Shaping a nanobody against a DUF234 protein

The starting design is a nanobody modelled against a helical face of a DUF234 domain-containing protein from an unclassified Syntrophus. The effects described here are plausible but untested, since structures and outcomes alike are computed rather than measured.

Target: MWIAETFDQFVAAAYEEVCREKCFSLMKEGRMAFTAIGRWWDRNEEADIVALDEEGGTAWFGECKWSRNKVGIDVYEDLVRKAGLVTWRAGVRRDRFILFSRSGFTEAMTARALQDGVLLK

Starting nanobody: QVQLQESGGGLVQAGGSLRLSCAGSGRISDFAVVAWFRQAPGKEREFVSSIFFEDDIMVYRDSVKGRFTIARDNAANAVYLQMNSLKPEDTAVYYCAAIAAEDDSKYWGQGTQVTVSS

Residues are numbered sequentially along each chain, not by an antibody scheme. The nanobody's framework residues F37, F47 and W108 gather around the target's F7 and F10. Its CDR2 loop lies further along the same helix, near V18 and K22, while CDR3 reaches toward the target's loop residues R68 and R102. Each step mutates the nanobody, starting from the best design so far.

The first step combines E54Y and D104P. E54 in CDR2 forms a salt bridge with the target's K22. D104 in CDR3 touches the target's R68 and pairs with R102, but also sits near the like-charged D8. Together the mutations are expected to weaken the complex greatly, and they are dropped. The model cannot place this variant reliably. Lost charge pairs or a proline-stiffened loop could be responsible.

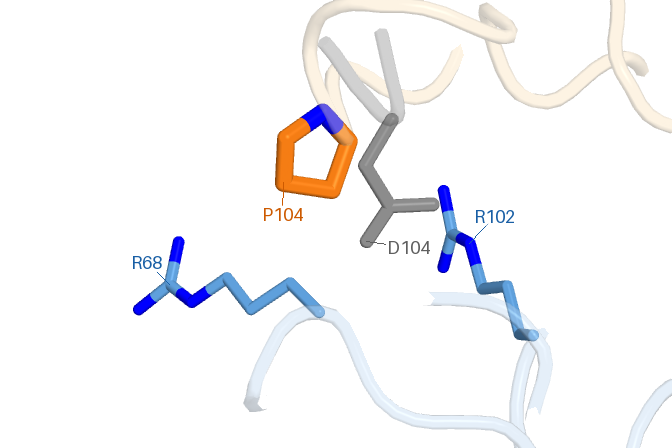
D104P beside the target's R68 and R102, with the old side chain in gray, the new one in orange and target residues in blue. In every panel, a dashed line is a polar contact in that particular model; some don't hold up in repeat predictions, and the text doesn't count them.

Next is A101G, at a CDR3 alanine that only grazes the target's R102. Following this mutation, the nanobody is predicted to bind about as strongly as before, so the alanine stays. Glycine makes the same faint contact, suggesting that the methyl group contributes little.

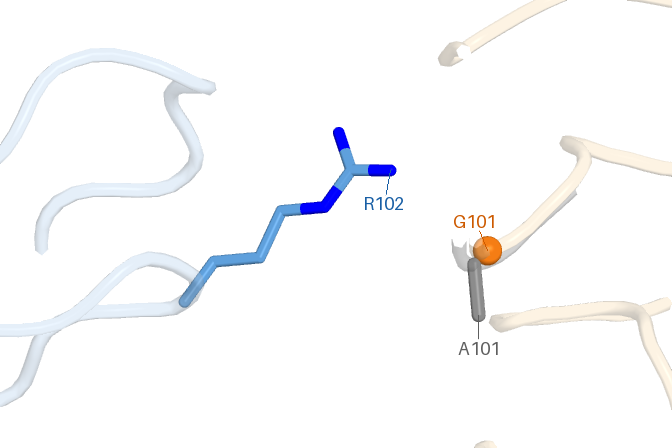
A101G near the target's R102.

D55E and D104W come together. D55 in CDR2 pairs with the target's K22, and D104 still sits by R68, R102 and D8. Predicted binding seems stronger than for the starting design, and both mutations are kept. W104 lies against the target's W66, S67 and R68, while E55 touches V18. The salt bridges from binder positions 54, 55 and 104 disappear. A broad ring on the target loop and relief from repulsion with D8 may outweigh them, though neither mutation is tested alone.

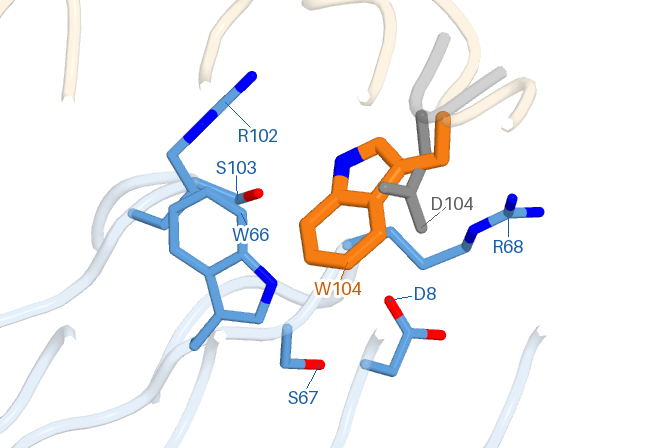
D104W among the target's D8, W66, S67, R68, R102 and S103.

D103K reverses the charge of a CDR3 residue that shares a backbone hydrogen bond with the target's R68. The calculations indicate little effect on complex formation, and D103 remains. The lysine hardly reaches R68, while the binder's E55 picks up contact with the target's K22. Neither the charge here nor that hydrogen bond appears essential.

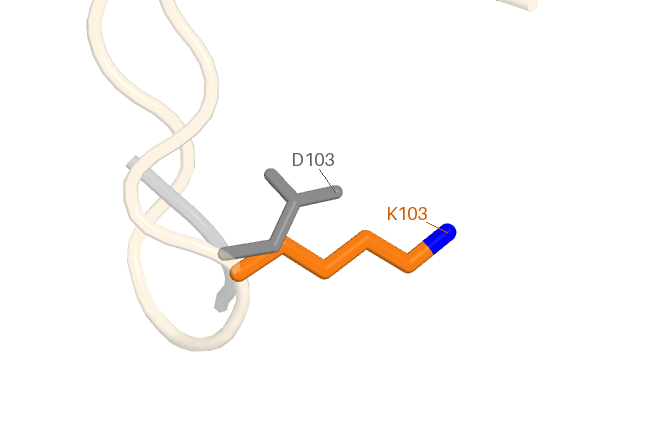
D103K, with no target residue close enough to be drawn.

The next step pairs F52W with I99L. F52 in CDR2 nestles among the target's V11, A14, Y15, V18 and W66, and I99 in CDR3 touches F7 and V11. Set against the best design so far, the variant is predicted to bind far less well and is discarded. No dependable arrangement of the complex emerges. Both side chains remain hydrophobic, so shape may be the problem, but the blame cannot be divided.

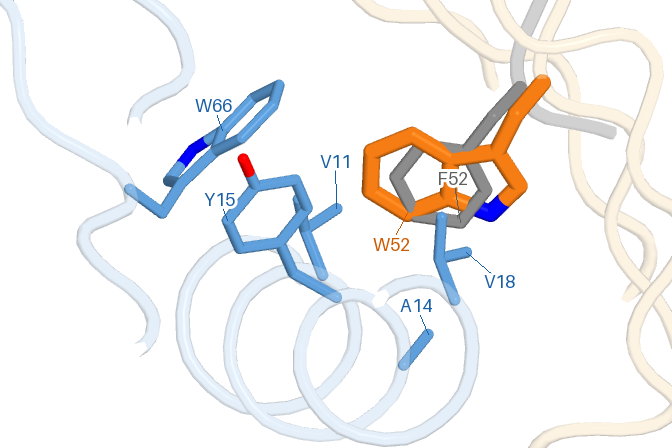
F52W with the target's V11, A14, Y15, V18 and W66.

K106E alters a CDR3 lysine that rests on the target's F7 and forms a salt bridge with D8. It is expected to leave the complex essentially unchanged and is not adopted. Glutamate keeps the F7 contact and loses the bridge, so that charge pair probably adds little.

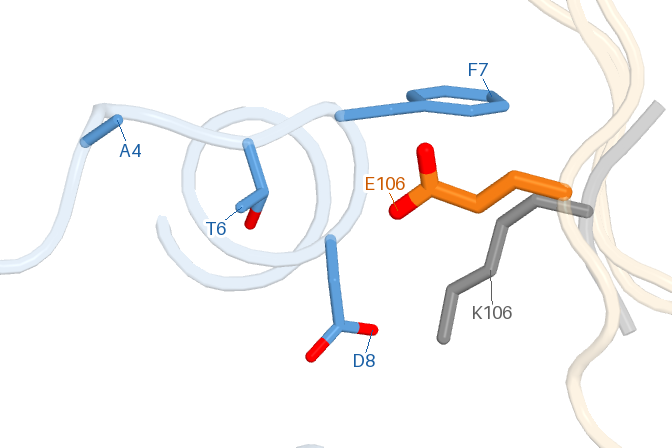
K106E near the target's A4, T6, F7 and D8.

A32E puts an acid in CDR1, where alanine touches the target's W66. With it, the nanobody is predicted to bind more weakly, so A32 stays. The glutamate still touches W66 and even gains a salt bridge with the target's R102. These contacts do not explain the loss, although fitting a larger, charged group beside the ring could be costly.

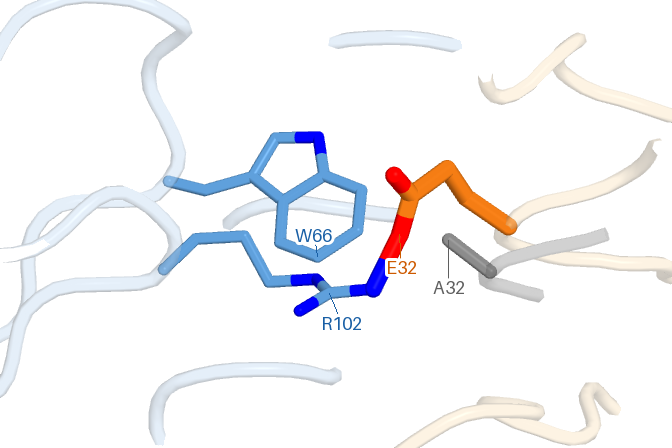
A32E beside the target's W66 and R102.

F52S replaces the ring lodged among the target's V11, A14, Y15, V18 and W66 with a small, polar side chain. Modelled binding looks far weaker than for the best design so far, and the mutation is dropped. The nanobody has no well-defined position on the target, probably because serine leaves this hydrophobic hollow unfilled.

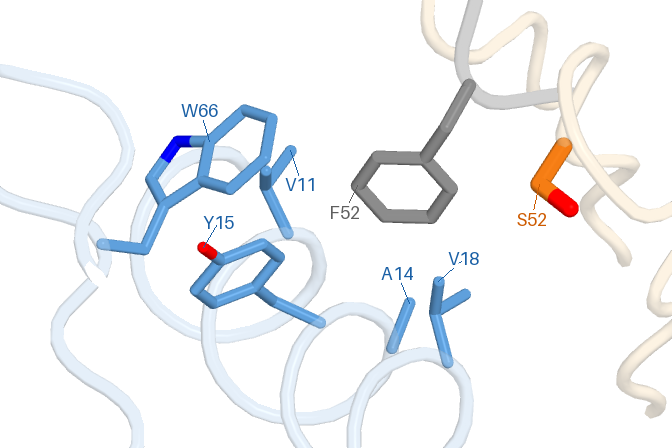
F52S among the target's V11, A14, Y15, V18 and W66.

I57A trims a CDR2 side chain that touches the target's V18 and E21. The calculations favor complex formation with this mutation, and it is carried forward. Alanine keeps only the V18 contact. The binder's E55 now reaches the target's Y15 and pairs with R102, while the binder's V59 loses touch with the target's E17. Removing bulk may let CDR2 settle more comfortably against the helix.

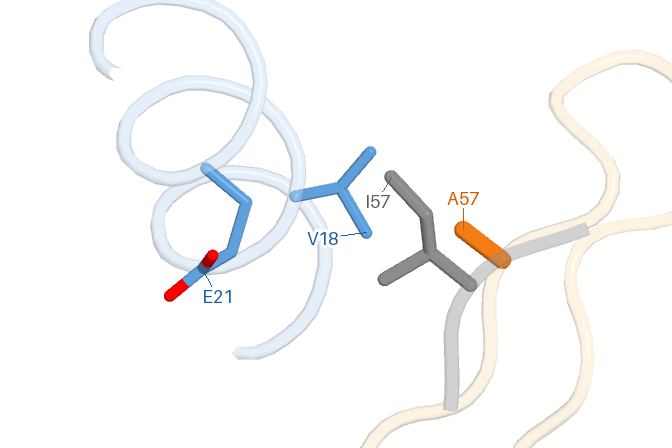
I57A beside the target's V18 and E21.

K106Y returns to the lysine that contacts the target's F7 and D8. Its predicted binding is hard to distinguish from that of the best design so far, so lysine stays. Tyrosine touches the target's A4, F7 and D8 and hydrogen-bonds to D8, and the binder's I99 gains contact with the target's W66. The additions bring no evident benefit. Position 106 seems tolerant, perhaps because all three side chains tried can lean on F7.

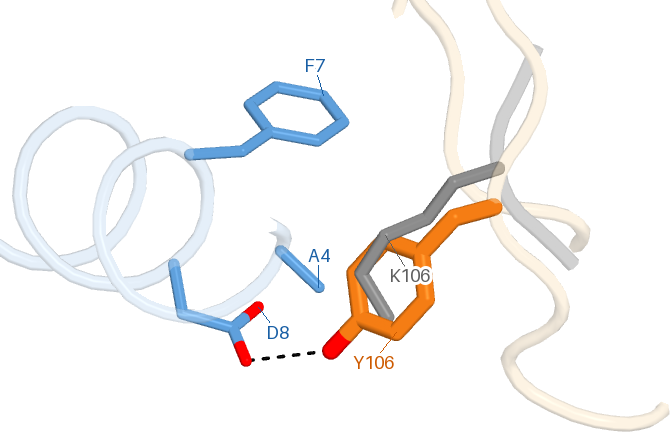
K106Y with the target's A4, F7 and D8.

S50V and E55K are both in CDR2. S50 just brushes the target's A14, while E55 touches Y15 and V18 and pairs with R102. The pair is expected to leave the complex about as stable as before and is not kept. Valine is as marginal a contact as serine. K55 sits near the target's like-charged K22, and the binder's positions 54 and 55 both lose salt bridges with R102. Those bridges seem dispensable, unless the valine somehow compensates.

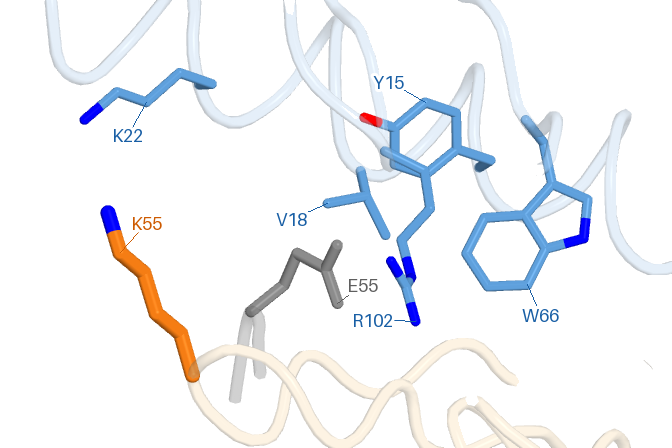
E55K near the target's Y15, V18, K22, W66 and R102.

I99D swaps a hydrophobic CDR3 residue, in contact with the target's F7 and V11, for an acid. Following this mutation, the nanobody is predicted to bind more strongly, and the variant becomes the best design so far. D99 keeps the F7 contact and pairs with the target's R102, despite lying near D8. The binder's A100 and A101 gain backbone hydrogen bonds to R102, and its V33 reaches F7. Meanwhile the binder's E54 and E55 give up R102, and E55 leaves Y15. The arginine may be better held by CDR3, where charge and backbone work together.

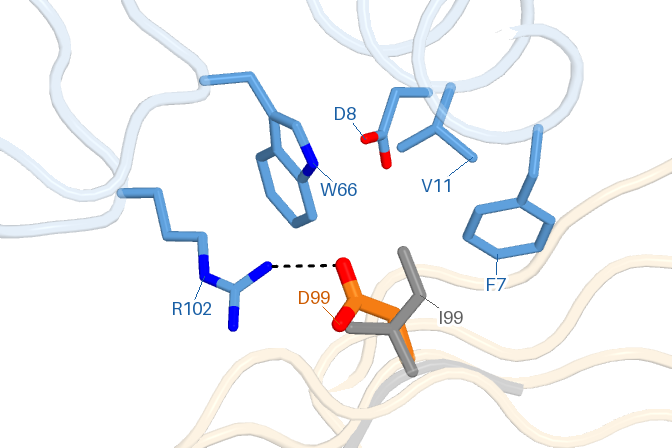
I99D among the target's F7, D8, V11, W66 and R102.

F52W now appears alone, enlarging the ring that meets the target's V11, A14, Y15, V18 and W66. Computed binding seems weaker than for the best design so far, and phenylalanine stays. Tryptophan reaches the same residues, and CDR3 gains contacts with the target's W66, R102 and D8. However, the binder's A32, V33 and F37 lose the target's W66, V11 and W2, respectively. The larger ring may nudge the rest of the interface out of position.

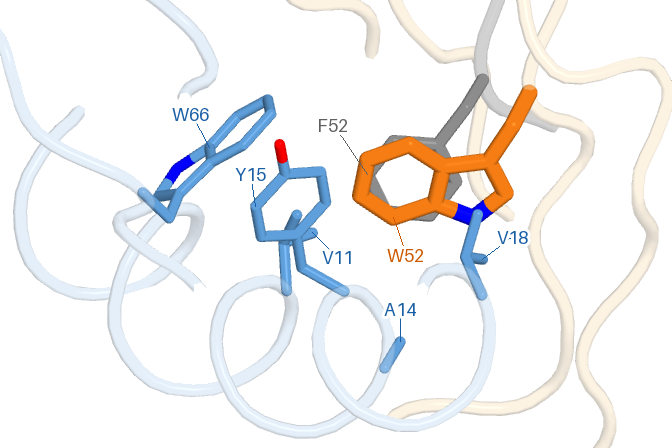
F52W against the target's V11, A14, Y15, V18 and W66.

E55I replaces a glutamate that now rests only against the target's V18. The calculations strongly disfavor complex formation, and the mutation is dropped. Isoleucine also touches V18, so the contacts offer no explanation. Since lysine was tolerated here alongside S50V, losing polarity is a likelier cause than losing the negative charge.

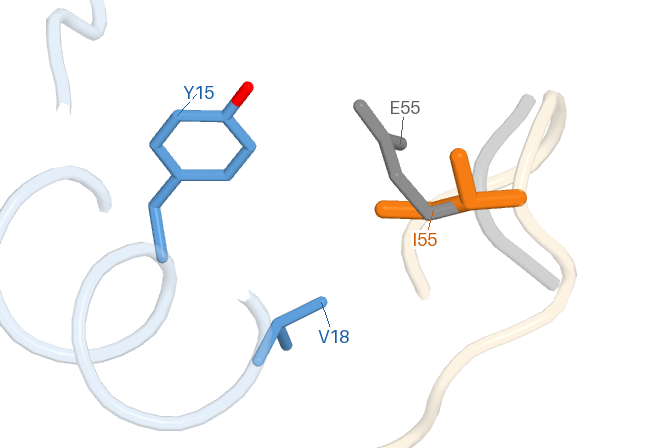
E55I beside the target's Y15 and V18.

F52L comes with V59M. F52 fills its hollow between the target's helix and W66, and V59 in CDR2 touches the target's A14. Against the best design so far, predicted binding is far poorer, and neither is kept. Leucine only skims A14, Y15 and V18, while methionine reaches A14 and E17. The binder's F37 and R45 lose the target's W2, and its W108 gains I3. An underfilled hollow would fit the other results at position 52, though V59M may contribute.

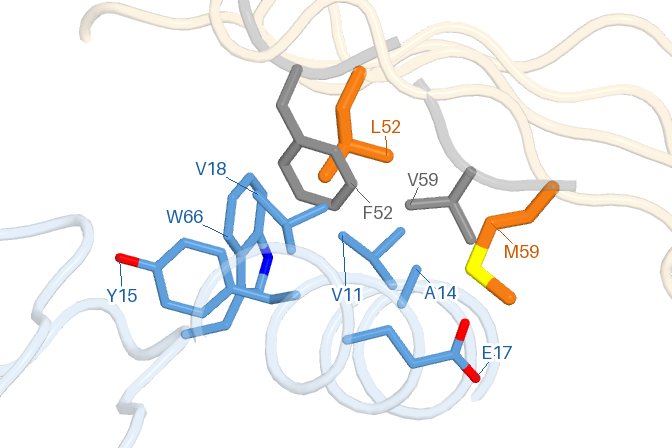
F52L and V59M with the target's V11, A14, Y15, E17, V18 and W66.

A98V enlarges a CDR3 residue that scarcely meets the target's F7. It is expected to weaken the complex, so alanine is retained. Valine makes no more of F7, and again the binder's F37 and R45 lose the target's W2 while its W108 picks up I3. The branched side chain may shift how the framework sits.

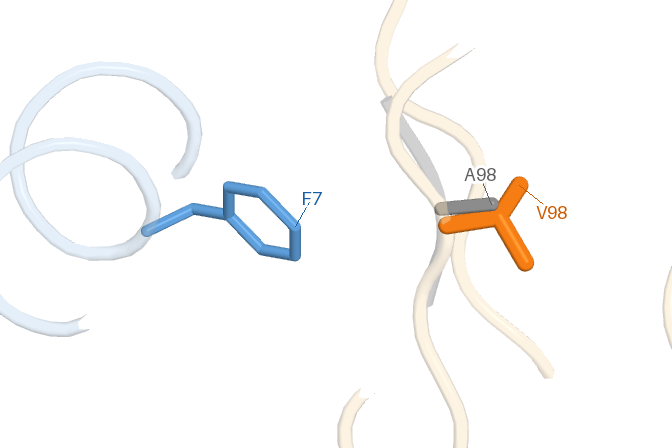
A98V near the target's F7.

E55L puts leucine in place of the glutamate lying against the target's V18. This nanobody is predicted to bind much more weakly and is set aside. Leucine touches both Y15 and V18, so the loss is not for lack of contact. As with isoleucine, a purely hydrophobic side chain seems unsuitable, perhaps because the position is partly exposed to water.

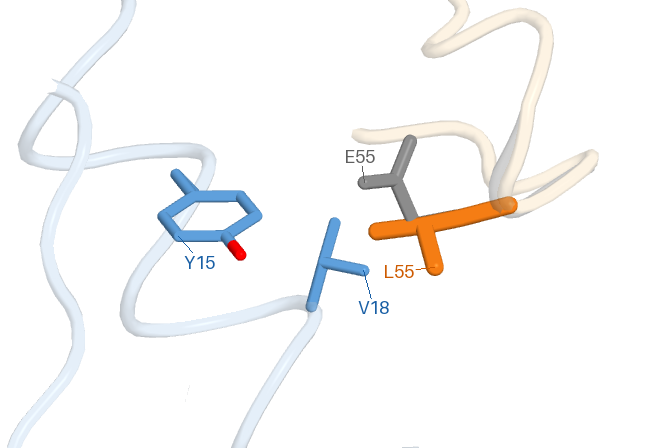
E55L beside the target's Y15 and V18.

F52E places a charge where phenylalanine meets the target's V11, A14, Y15, V18 and W66. Predicted binding falls far below that of the best design so far, and F52 stays. The model finds no convincing placement. Glutamate probably fills the hollow poorly and pays to shed its water among hydrophobic neighbors.

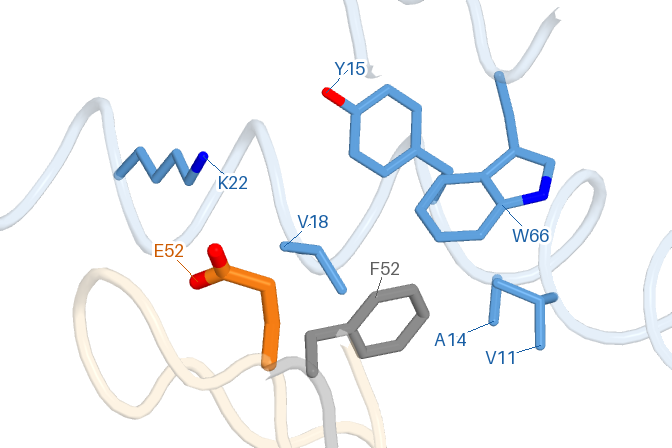
F52E with the target's V11, A14, Y15, V18, K22 and W66.

The best design overall carries D55E, I57A, I99D and D104W. It is predicted to bind far better than the starting design, although its modelled interface is only moderately certain.

Final nanobody: QVQLQESGGGLVQAGGSLRLSCAGSGRISDFAVVAWFRQAPGKEREFVSSIFFEEDAMVYRDSVKGRFTIARDNAANAVYLQMNSLKPEDTAVYYCAADAAEDWSKYWGQGTQVTVSS

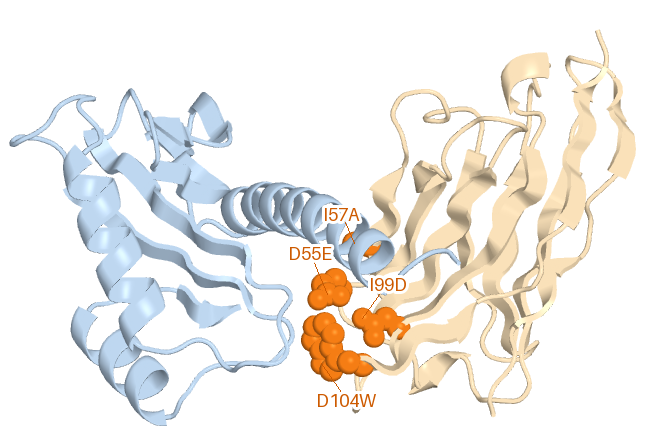
The whole final complex, with the target in pale blue, the binder in pale orange and side chains that differ from the start as orange spheres.

The predictions favor a binder that covers this target's hydrophobic face with well-fitted side chains. Phenylalanine at binder position 52 suits the hollow formed by the target's V11, A14, Y15, V18 and W66, and every variant replacing it fares worse. The binder's V33, F37, F47 and W108 cover the stretch around the target's W2, F7 and F10, though they are never varied. At the target's loops, the predictions favor an aspartate at binder position 99 to hold R102, helped by the neighboring backbone. They also favor tryptophan at 104 against the target's W66 to R68, a mutation introduced together with D55E.

Elsewhere on the binder, the predictions favor small residues at 32, 57 and 98 and a polar or charged one at 55, while 101, 103 and 106 tolerate the changes tried. They argue against isoleucine or leucine at 55, against reshaping 52, and against combining tyrosine at 54 with proline at 104. An extra contact or salt bridge is not enough on its own to improve predicted binding.